Mutating a helical minibinder against a ferredoxin

The binder covered a patch of an FCB group ferredoxin that ran from a cluster of cysteine-bearing loops to a neighbouring helical surface, where small hydrophobic side chains lay among acidic ones. The binder itself was a 72-residue miniprotein that laid two helices across this patch.

Target sequence: MVVSGLTVQIDRSKCAGFKDCLGIAPGILDLGDDGIVRVIETEGVDREAFLEACSVCPVDVFVVLDEKGRQLIPR

Starting binder: SPNERRARAGLARIRERYEPETSRIVSTIPRLFMAGRTGSAEYLAANRRLEPLKRIINRAVQEVLDDKERRQ

Structure prediction before any mutation:
Amino acid sequence: MVVSGLTVQIDRSKCAGFKDCLGIAPGILDLGDDGIVRVIETEGVDREAFLEACSVCPVDVFVVLDEKGRQLIPR
Amino acid sequence: SPNERRARAGLARIRERYEPETSRIVSTIPRLFMAGRTGSAEYLAANRRLEPLKRIINRAVQEVLDDKERRQ
Repeated sequence: MVVSGLTVQIDRSKCAGFKDCLGIAPGILDLGDDGIVRVIETEGVDREAFLEACSVCPVDVFVVLDEKGRQLIPR
Repeated sequence: SPNERRARAGLARIRERYEPETSRIVSTIPRLFMAGRTGSAEYLAANRRLEPLKRIINRAVQEVLDDKERRQ
């Protein structure tokens, strides 16, 4: 999926429901009814806040690439 | 499915074991990030403490996922 020009991949099978990412990007990420993280906003997203939220995931469910395909997350 | 529920329960146990530790480390990050302190020693130390904990957690998660795959 794409979030403010970033390519975002979420490995849903790894998400244990840690809430650490939600504290940094509460308007961008939340937990669905199944307890698995999802993106709830894709337009006009603060890229730095989003990358920071993804980076603190204890299980590294996120892979984020820039517009040139360079991996930004994991760092 | 019973296999999926078993895997989800395993992940929940990992979260319950480690979330107090990850939460303590991560709780400082929103304040430092909002303050523009992402180059500070405090911010860098928080990320350094989180890294080895992530490795432990990821190994545990991978064992749950490997077990789920073996049962399919």

All structures and binding outcomes here were predicted by computer, and none was measured. Each candidate was made from the best design so far, the incumbent, and compared with it. Mutations always refer to the binder.

1. The first candidate carried p.Val61Ile in helix 2, where valine rested against target Lys14. The mutation was predicted to be neutral, and the starting design remained the incumbent. Isoleucine kept that contact and also reached target Val59, but the extra methyl group apparently buried too little surface to matter.

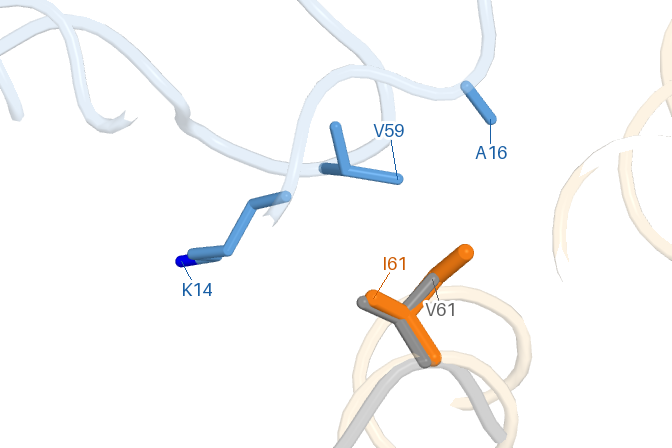
The p.Val61Ile site, with the old side chain in gray, the new one in orange, and target Lys14, Ala16 and Val59 in blue. Throughout, dashed lines are the polar contacts of just the one model drawn; the text follows the consensus of the predictions, so the two can differ.

2. In helix 2, p.Asn58Asp replaced an amide that hydrogen-bonded to the backbone of target Pro58 and leaned on target Val59. Predicted binding was essentially unchanged, so the mutation was dropped. Aspartate gave up those contacts for a salt bridge with target Lys14, while binder Ile29 lost touch with target Ile24. The exchange seems to have been roughly even.

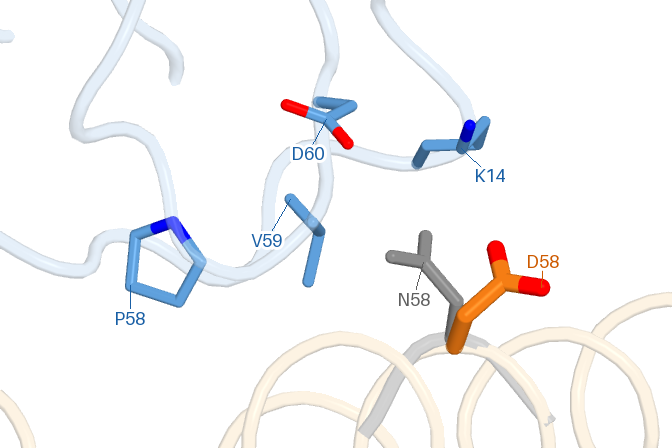
The p.Asn58Asp mutation beside target Lys14, Pro58, Val59 and Asp60.

3. The mutation p.Met34Phe altered a helix 1 residue that had no persistent contact with the target. The result was a predicted gain, and this candidate became the incumbent. Phenylalanine settled against target Ala49. A rigid ring probably covered this small hydrophobic spot more dependably than the flexible methionine had.

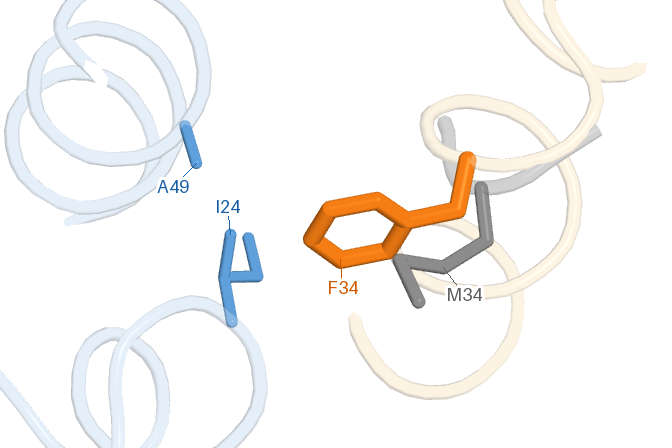
The p.Met34Phe mutation with target Ile24 and Ala49.

4. Early in helix 1, p.Arg8Val removed an arginine that hydrogen-bonded to the backbone of target Cys15 and lay against target Ile36. It was predicted to be deleterious and was discarded. Valine made no lasting contact, presumably because it was too short to span the gap and had no side-chain donor to offer the backbone.

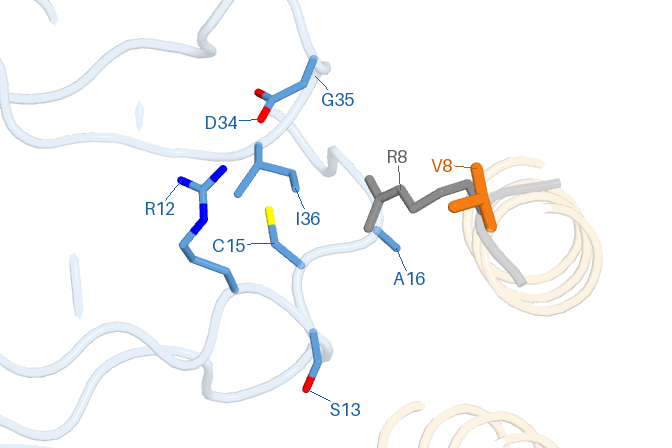
The p.Arg8Val mutation amid target residues including Cys15, Ala16, Asp34 and Ile36.

5. Next came p.Lys54Met in helix 2. The lysine hydrogen-bonded to the backbone of target Ser55, lay along target Pro58 and formed a salt bridge with target Asp60. A large predicted loss followed, and the incumbent stood. Methionine touched target Val56 and Pro58 but made neither polar interaction. Binder Asn58 and Val61 picked up contacts, while binder Val26, Ile29 and Phe34 shed some. Since methionine is similar in shape to lysine, the missing charged tip was the likely cause.

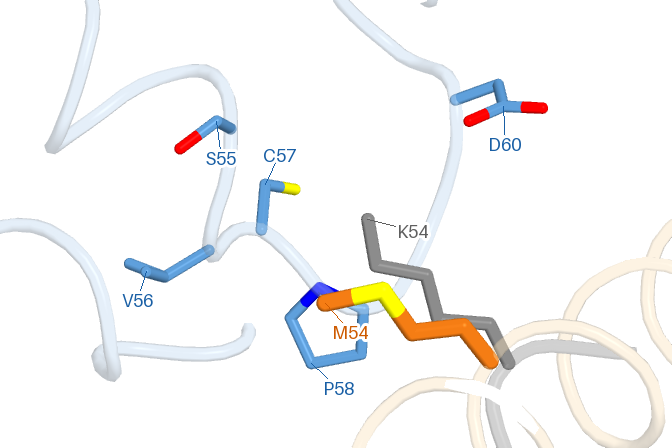
The p.Lys54Met mutation against target Ser55, Val56, Cys57, Pro58 and Asp60.

6. With p.Arg15Met, helix 1 gave up an arginine that stretched over target Ala16, Gly17 and Phe18 and hydrogen-bonded to the Ala16 backbone. This was predicted to be strongly deleterious and was not kept. Methionine lay against target Pro58 and Val59 instead. Binder Arg8 lost its backbone hydrogen bond, and binder Tyr18 and Glu19 came away from target Phe18, suggesting that Arg15 had helped seat this whole stretch of helix.

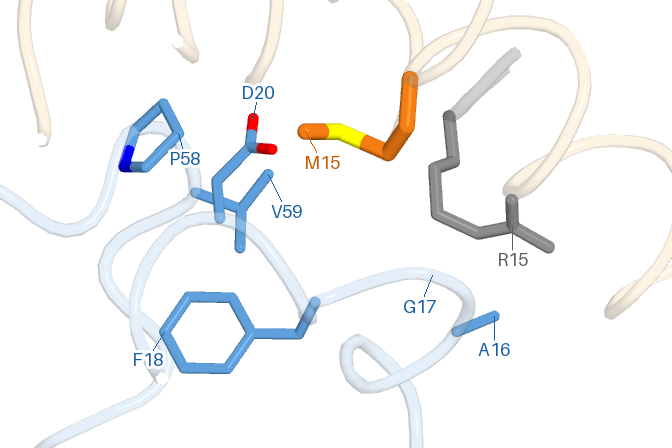
The p.Arg15Met mutation with target Ala16, Gly17, Phe18, Asp20, Pro58 and Val59.

7. The mutation p.Phe34His exchanged the helix 1 ring resting on target Ala49 for a smaller, more polar one. It brought a predicted loss, so phenylalanine stayed. Histidine hydrogen-bonded to the backbone of target Ile24 but left Ala49, and binder Pro30 gained contact with target Gly23. Hydrophobic cover appeared to be worth more here than a hydrogen bond made in competition with water.

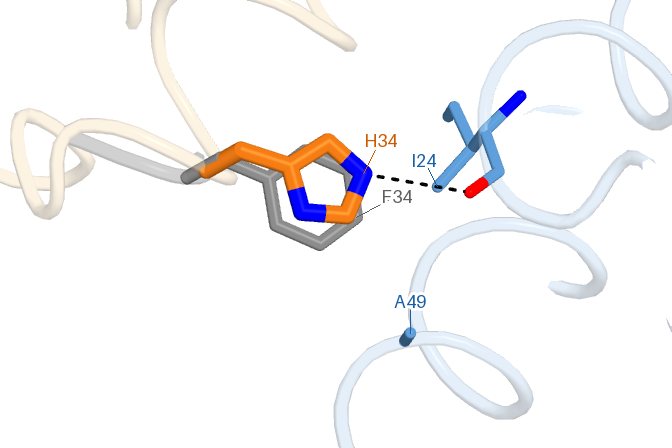
The p.Phe34His mutation near target Ile24 and Ala49.

8. This candidate combined p.Thr38Glu, at a loop position with no regular target contact, and p.Asn58Lys, at the helix 2 asparagine that engaged target Pro58 and Val59. The pair was predicted to be neutral, and neither mutation was retained. Glutamate found no partner. Lysine touched target Val59 and formed a salt bridge with target Asp60, but the bond to the Pro58 backbone was gone. As with aspartate, one polar interaction may simply have replaced another.

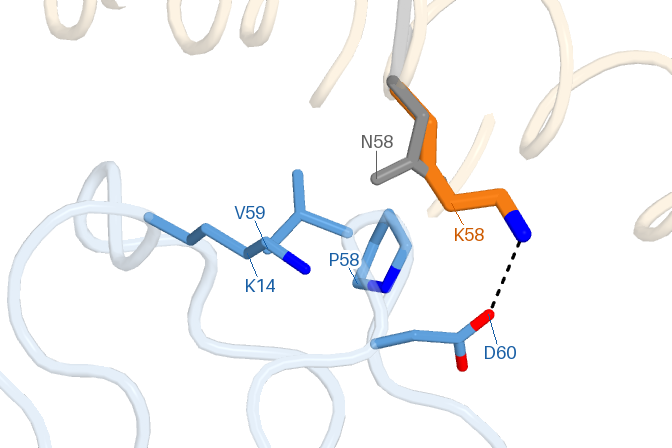
The p.Asn58Lys mutation beside target Lys14, Pro58, Val59 and Asp60.

9. In p.Arg15Leu, a branched hydrophobic residue replaced the helix 1 arginine lying across target Ala16, Gly17 and Phe18. The predicted loss was large, and arginine remained. Leucine touched target Phe18 and Val59 but could not bond to the Ala16 backbone. Binder Arg8 also lost its hold on target Cys15 and Ile36, and binder Tyr18 left target Phe18. Nonpolar bulk seemed a poor substitute for arginine's reach and polar tip.

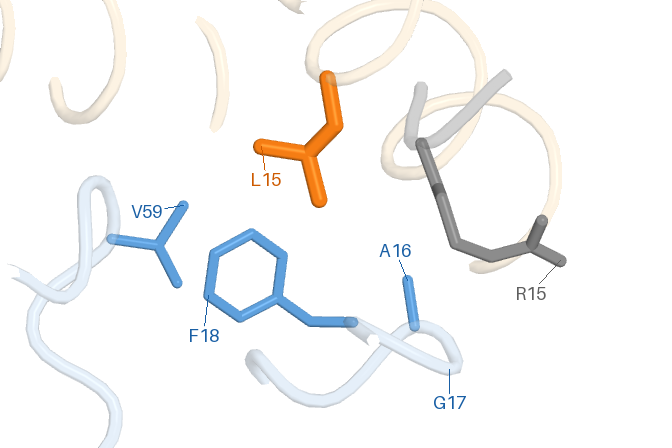
The p.Arg15Leu mutation with target Ala16, Gly17, Phe18 and Val59.

10. Two helix 1 mutations came together: p.Arg15Asn, at the arginine on the target's Ala16 loop, and p.Phe33Met, at the ring covering target Glu48, Ala49 and Glu52. The candidate was predicted to be strongly deleterious and was set aside. Asparagine hydrogen-bonded to the backbone of target Ala16 and Gly17 but packed only against target Phe18. Methionine kept the ring's partners, although binder Phe34 lost target Ala49. Backbone bonding may not have been enough without arginine's length and charge, but the two mutations' effects could not be separated.

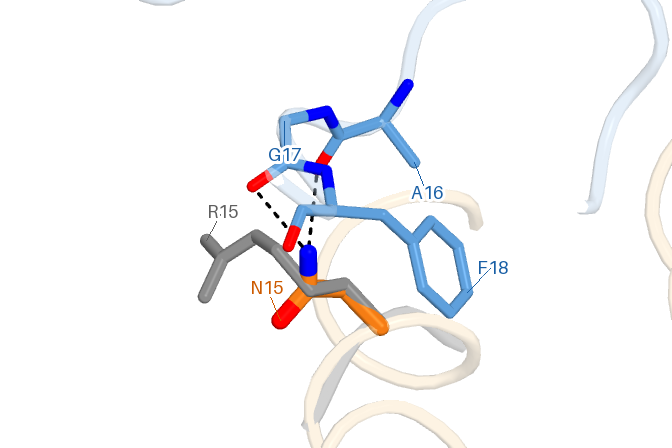
The p.Arg15Asn mutation against target Ala16, Gly17 and Phe18.

11. Also in helix 1, p.Leu11Phe was paired with p.Thr22Ile. Leucine sat on target Ala16, while threonine hydrogen-bonded to target Asp20 and touched target Pro58. Together they gave a large predicted loss and were rejected. Both new residues kept the same neighbours, but isoleucine put hydrocarbon beside the Asp20 carboxylate in place of a hydroxyl. Binder Arg8, Arg15 and Tyr18 all lost some packing. The missing hydrogen bond, crowding by the new ring, or both could have been responsible.

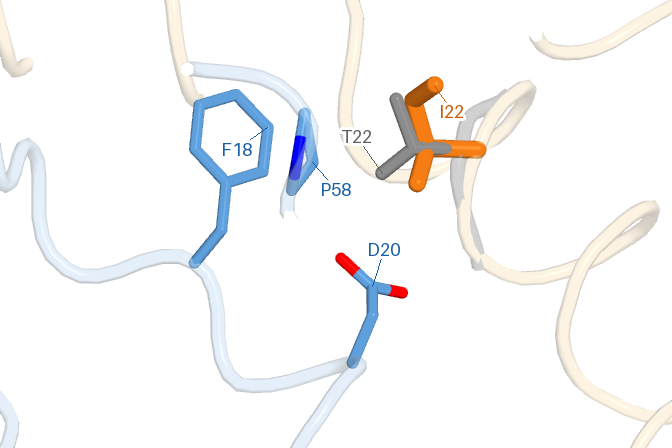
The p.Thr22Ile mutation with target Phe18, Asp20 and Pro58.

12. The charge reversal p.Arg55Glu fell on a helix 2 residue that made no sustained contact with the target. The prediction hardly moved, and the incumbent was retained. Glutamate made no contact either, so this position probably lay too far from the interface for its charge to count.

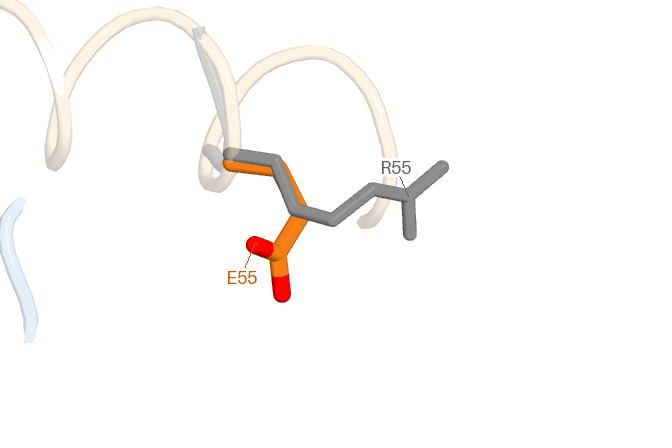
The p.Arg55Glu mutation, with no target residue near enough to be drawn.

13. The mutation p.Asn58Gln added a methylene to the helix 2 amide that bonded to the backbone of target Pro58 and touched target Val59. It was predicted to be beneficial and joined Phe34 in a new incumbent. Glutamine preserved those interactions and added a hydrogen bond to target Asp60. The backbone of binder Ser23 also bonded to target Asp20, and binder Val61 reached target Val59. Unlike aspartate or lysine, glutamine gained a partner without surrendering the backbone bond, which plausibly explained its advantage.

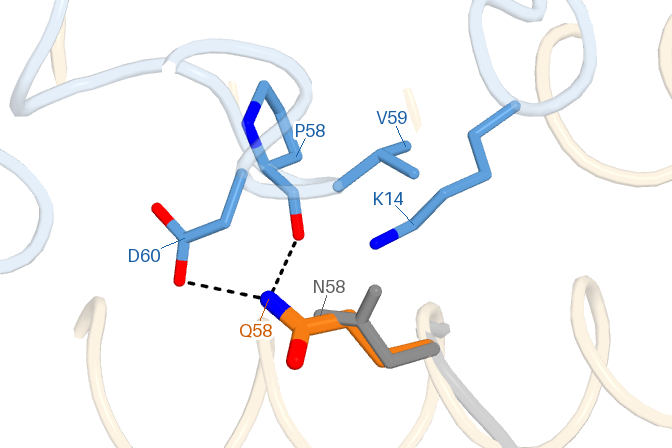
The p.Asn58Gln mutation beside target Lys14, Pro58, Val59 and Asp60.

14. In helix 1, p.Leu11Ile swapped the leucine on target Ala16 for its isomer. A predicted loss resulted, and leucine was kept. Isoleucine still touched Ala16, and only the distant contact between binder Val61 and target Val59 disappeared. The contacts explained little here, though a beta-branched side chain may have suited the helix less well.

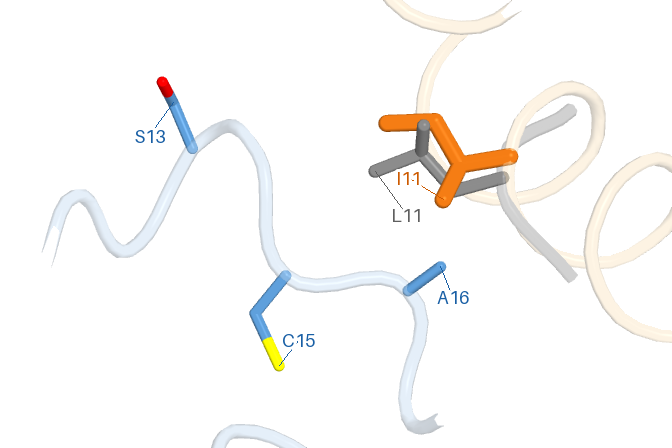
The p.Leu11Ile mutation near target Ser13, Cys15 and Ala16.

15. This candidate joined p.Pro30Arg, at a helix 1 proline touching target Ile24, with p.Glu42Ala, at a helix 2 position without a stable target contact. The pair produced a predicted gain, and both mutations entered the incumbent. Arginine stayed on target Ile24, which binder Phe34 now reached too, while alanine made no contact. The bond from binder Ser23 to target Asp20 lapsed, as did the contact of binder Ile29 with target Glu52. Removing proline may have regularized the helix, and a more positive binder may have suited the acidic surface, but neither mutation was tested alone.

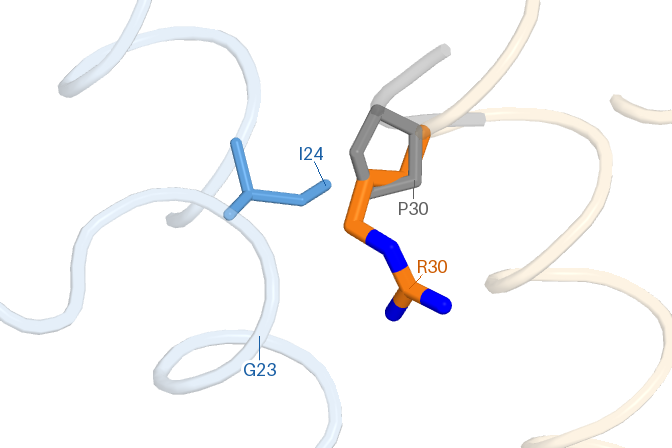
The p.Pro30Arg mutation with target Gly23 and Ile24.

16. With p.Leu50Tyr, an aromatic residue replaced the helix 2 leucine resting on target Val56. The effect was predicted to be neutral, and the mutation was not carried forward. Tyrosine hydrogen-bonded to the backbone of target Val56 and lay against both it and target Pro58. However, binder Lys54 lost its bond to the backbone of target Cys57, and binder Ile29 and Phe34 lost some packing, which may have cancelled the local benefit.

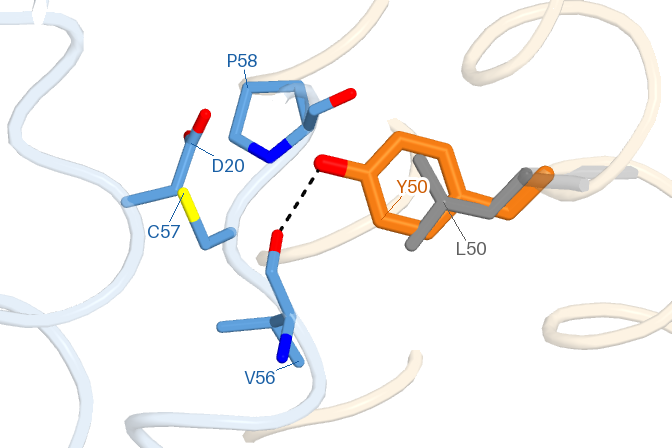
The p.Leu50Tyr mutation against target Asp20, Val56, Cys57 and Pro58.

17. The helix 1 mutations p.Leu11Phe and p.Arg30Leu changed residues that touched target Ala16 and Ile24, respectively. The combination was predicted to be deleterious, leaving the incumbent in place. Both contacts survived, and the new leucine also met target Gly23. Binder Glu19 gained a bond to the backbone of target Lys19 but came close to the like-charged target Asp20. Binder Arg8 and Arg15 lost the same packing as in candidate 11, hinting that Phe11 disturbed its neighbours, although losing the charge at position 30 could also have mattered.

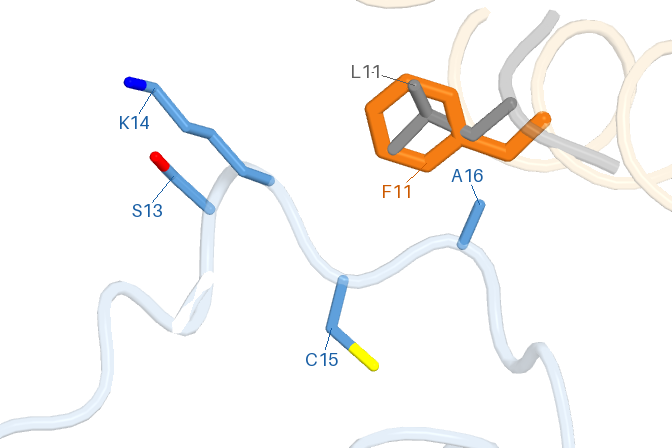
The p.Leu11Phe mutation with target Ser13, Lys14, Cys15 and Ala16.

18. Small polar residues entered both helices through p.Phe33Asn and p.Leu50Ser. Phenylalanine had covered target Glu48, Ala49 and Glu52, and leucine had covered target Val56. The outcome was a large predicted loss, and neither mutation was kept. Asparagine touched target Glu52 and hydrogen-bonded to target Ser55, whereas serine had no lasting partner. The binder shifted on the target, and its Arg8 and Tyr18 lost their contacts far from either mutation. Stripping hydrophobic bulk from both helices probably unseated it, though each mutation's share was unknown.

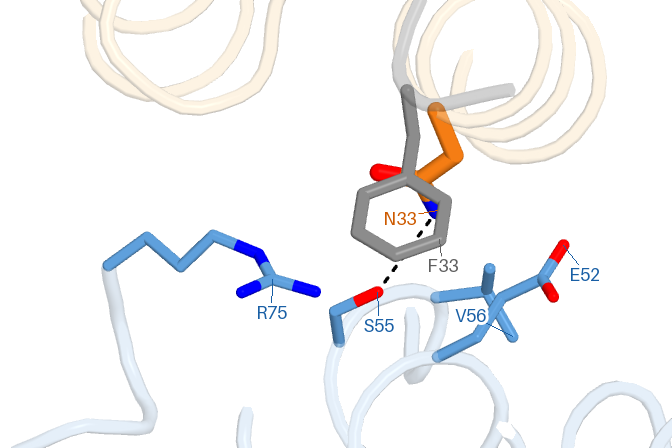
The p.Phe33Asn mutation, with the old binder superimposed on the new pose, beside target Glu52, Ser55, Val56 and Arg75.

The best design overall was candidate 15, which carried p.Pro30Arg, p.Met34Phe, p.Glu42Ala and p.Asn58Gln. It showed a large predicted gain over the start, and its interface was modelled with confidence.

Final binder: SPNERRARAGLARIRERYEPETSRIVSTIRRLFFAGRTGSAAYLAANRRLEPLKRIIQRAVQEVLDDKERRQ

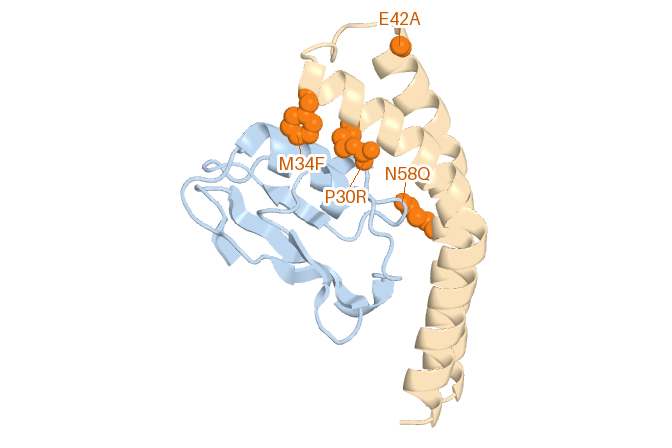
The whole final complex, with the target in pale blue, the binder in pale orange, and side chains that differ from the start as orange spheres.

Along the target's loops, the predictions favored long polar side chains that could reach the backbone. These were binder Arg8 at target Cys15, binder Arg15 at target Ala16, and binder Lys54 and Gln58 along the target segment from Ser55 to Asp60. Hydrophobic replacements at binder positions 15 and 54 were the costliest single mutations. Nearby, leucine was preferred at binder position 11, and the hydroxyl of binder Thr22 looked worth keeping beside target Asp20, although that evidence came from a paired mutation.

Over the target's helical surface, the predictions favored hydrophobic cover, with binder Phe34 on target Ile24 and Ala49 and, less certainly, Phe33 beside it and a large residue at binder position 50 on target Val56. Binder Arg30 and Ala42 were favored as a pair. The changes to avoid were removing the basic anchors and making the hydrophobic cover small or polar. New hydrogen bonds and salt bridges brought no predicted gain when they merely displaced existing contacts.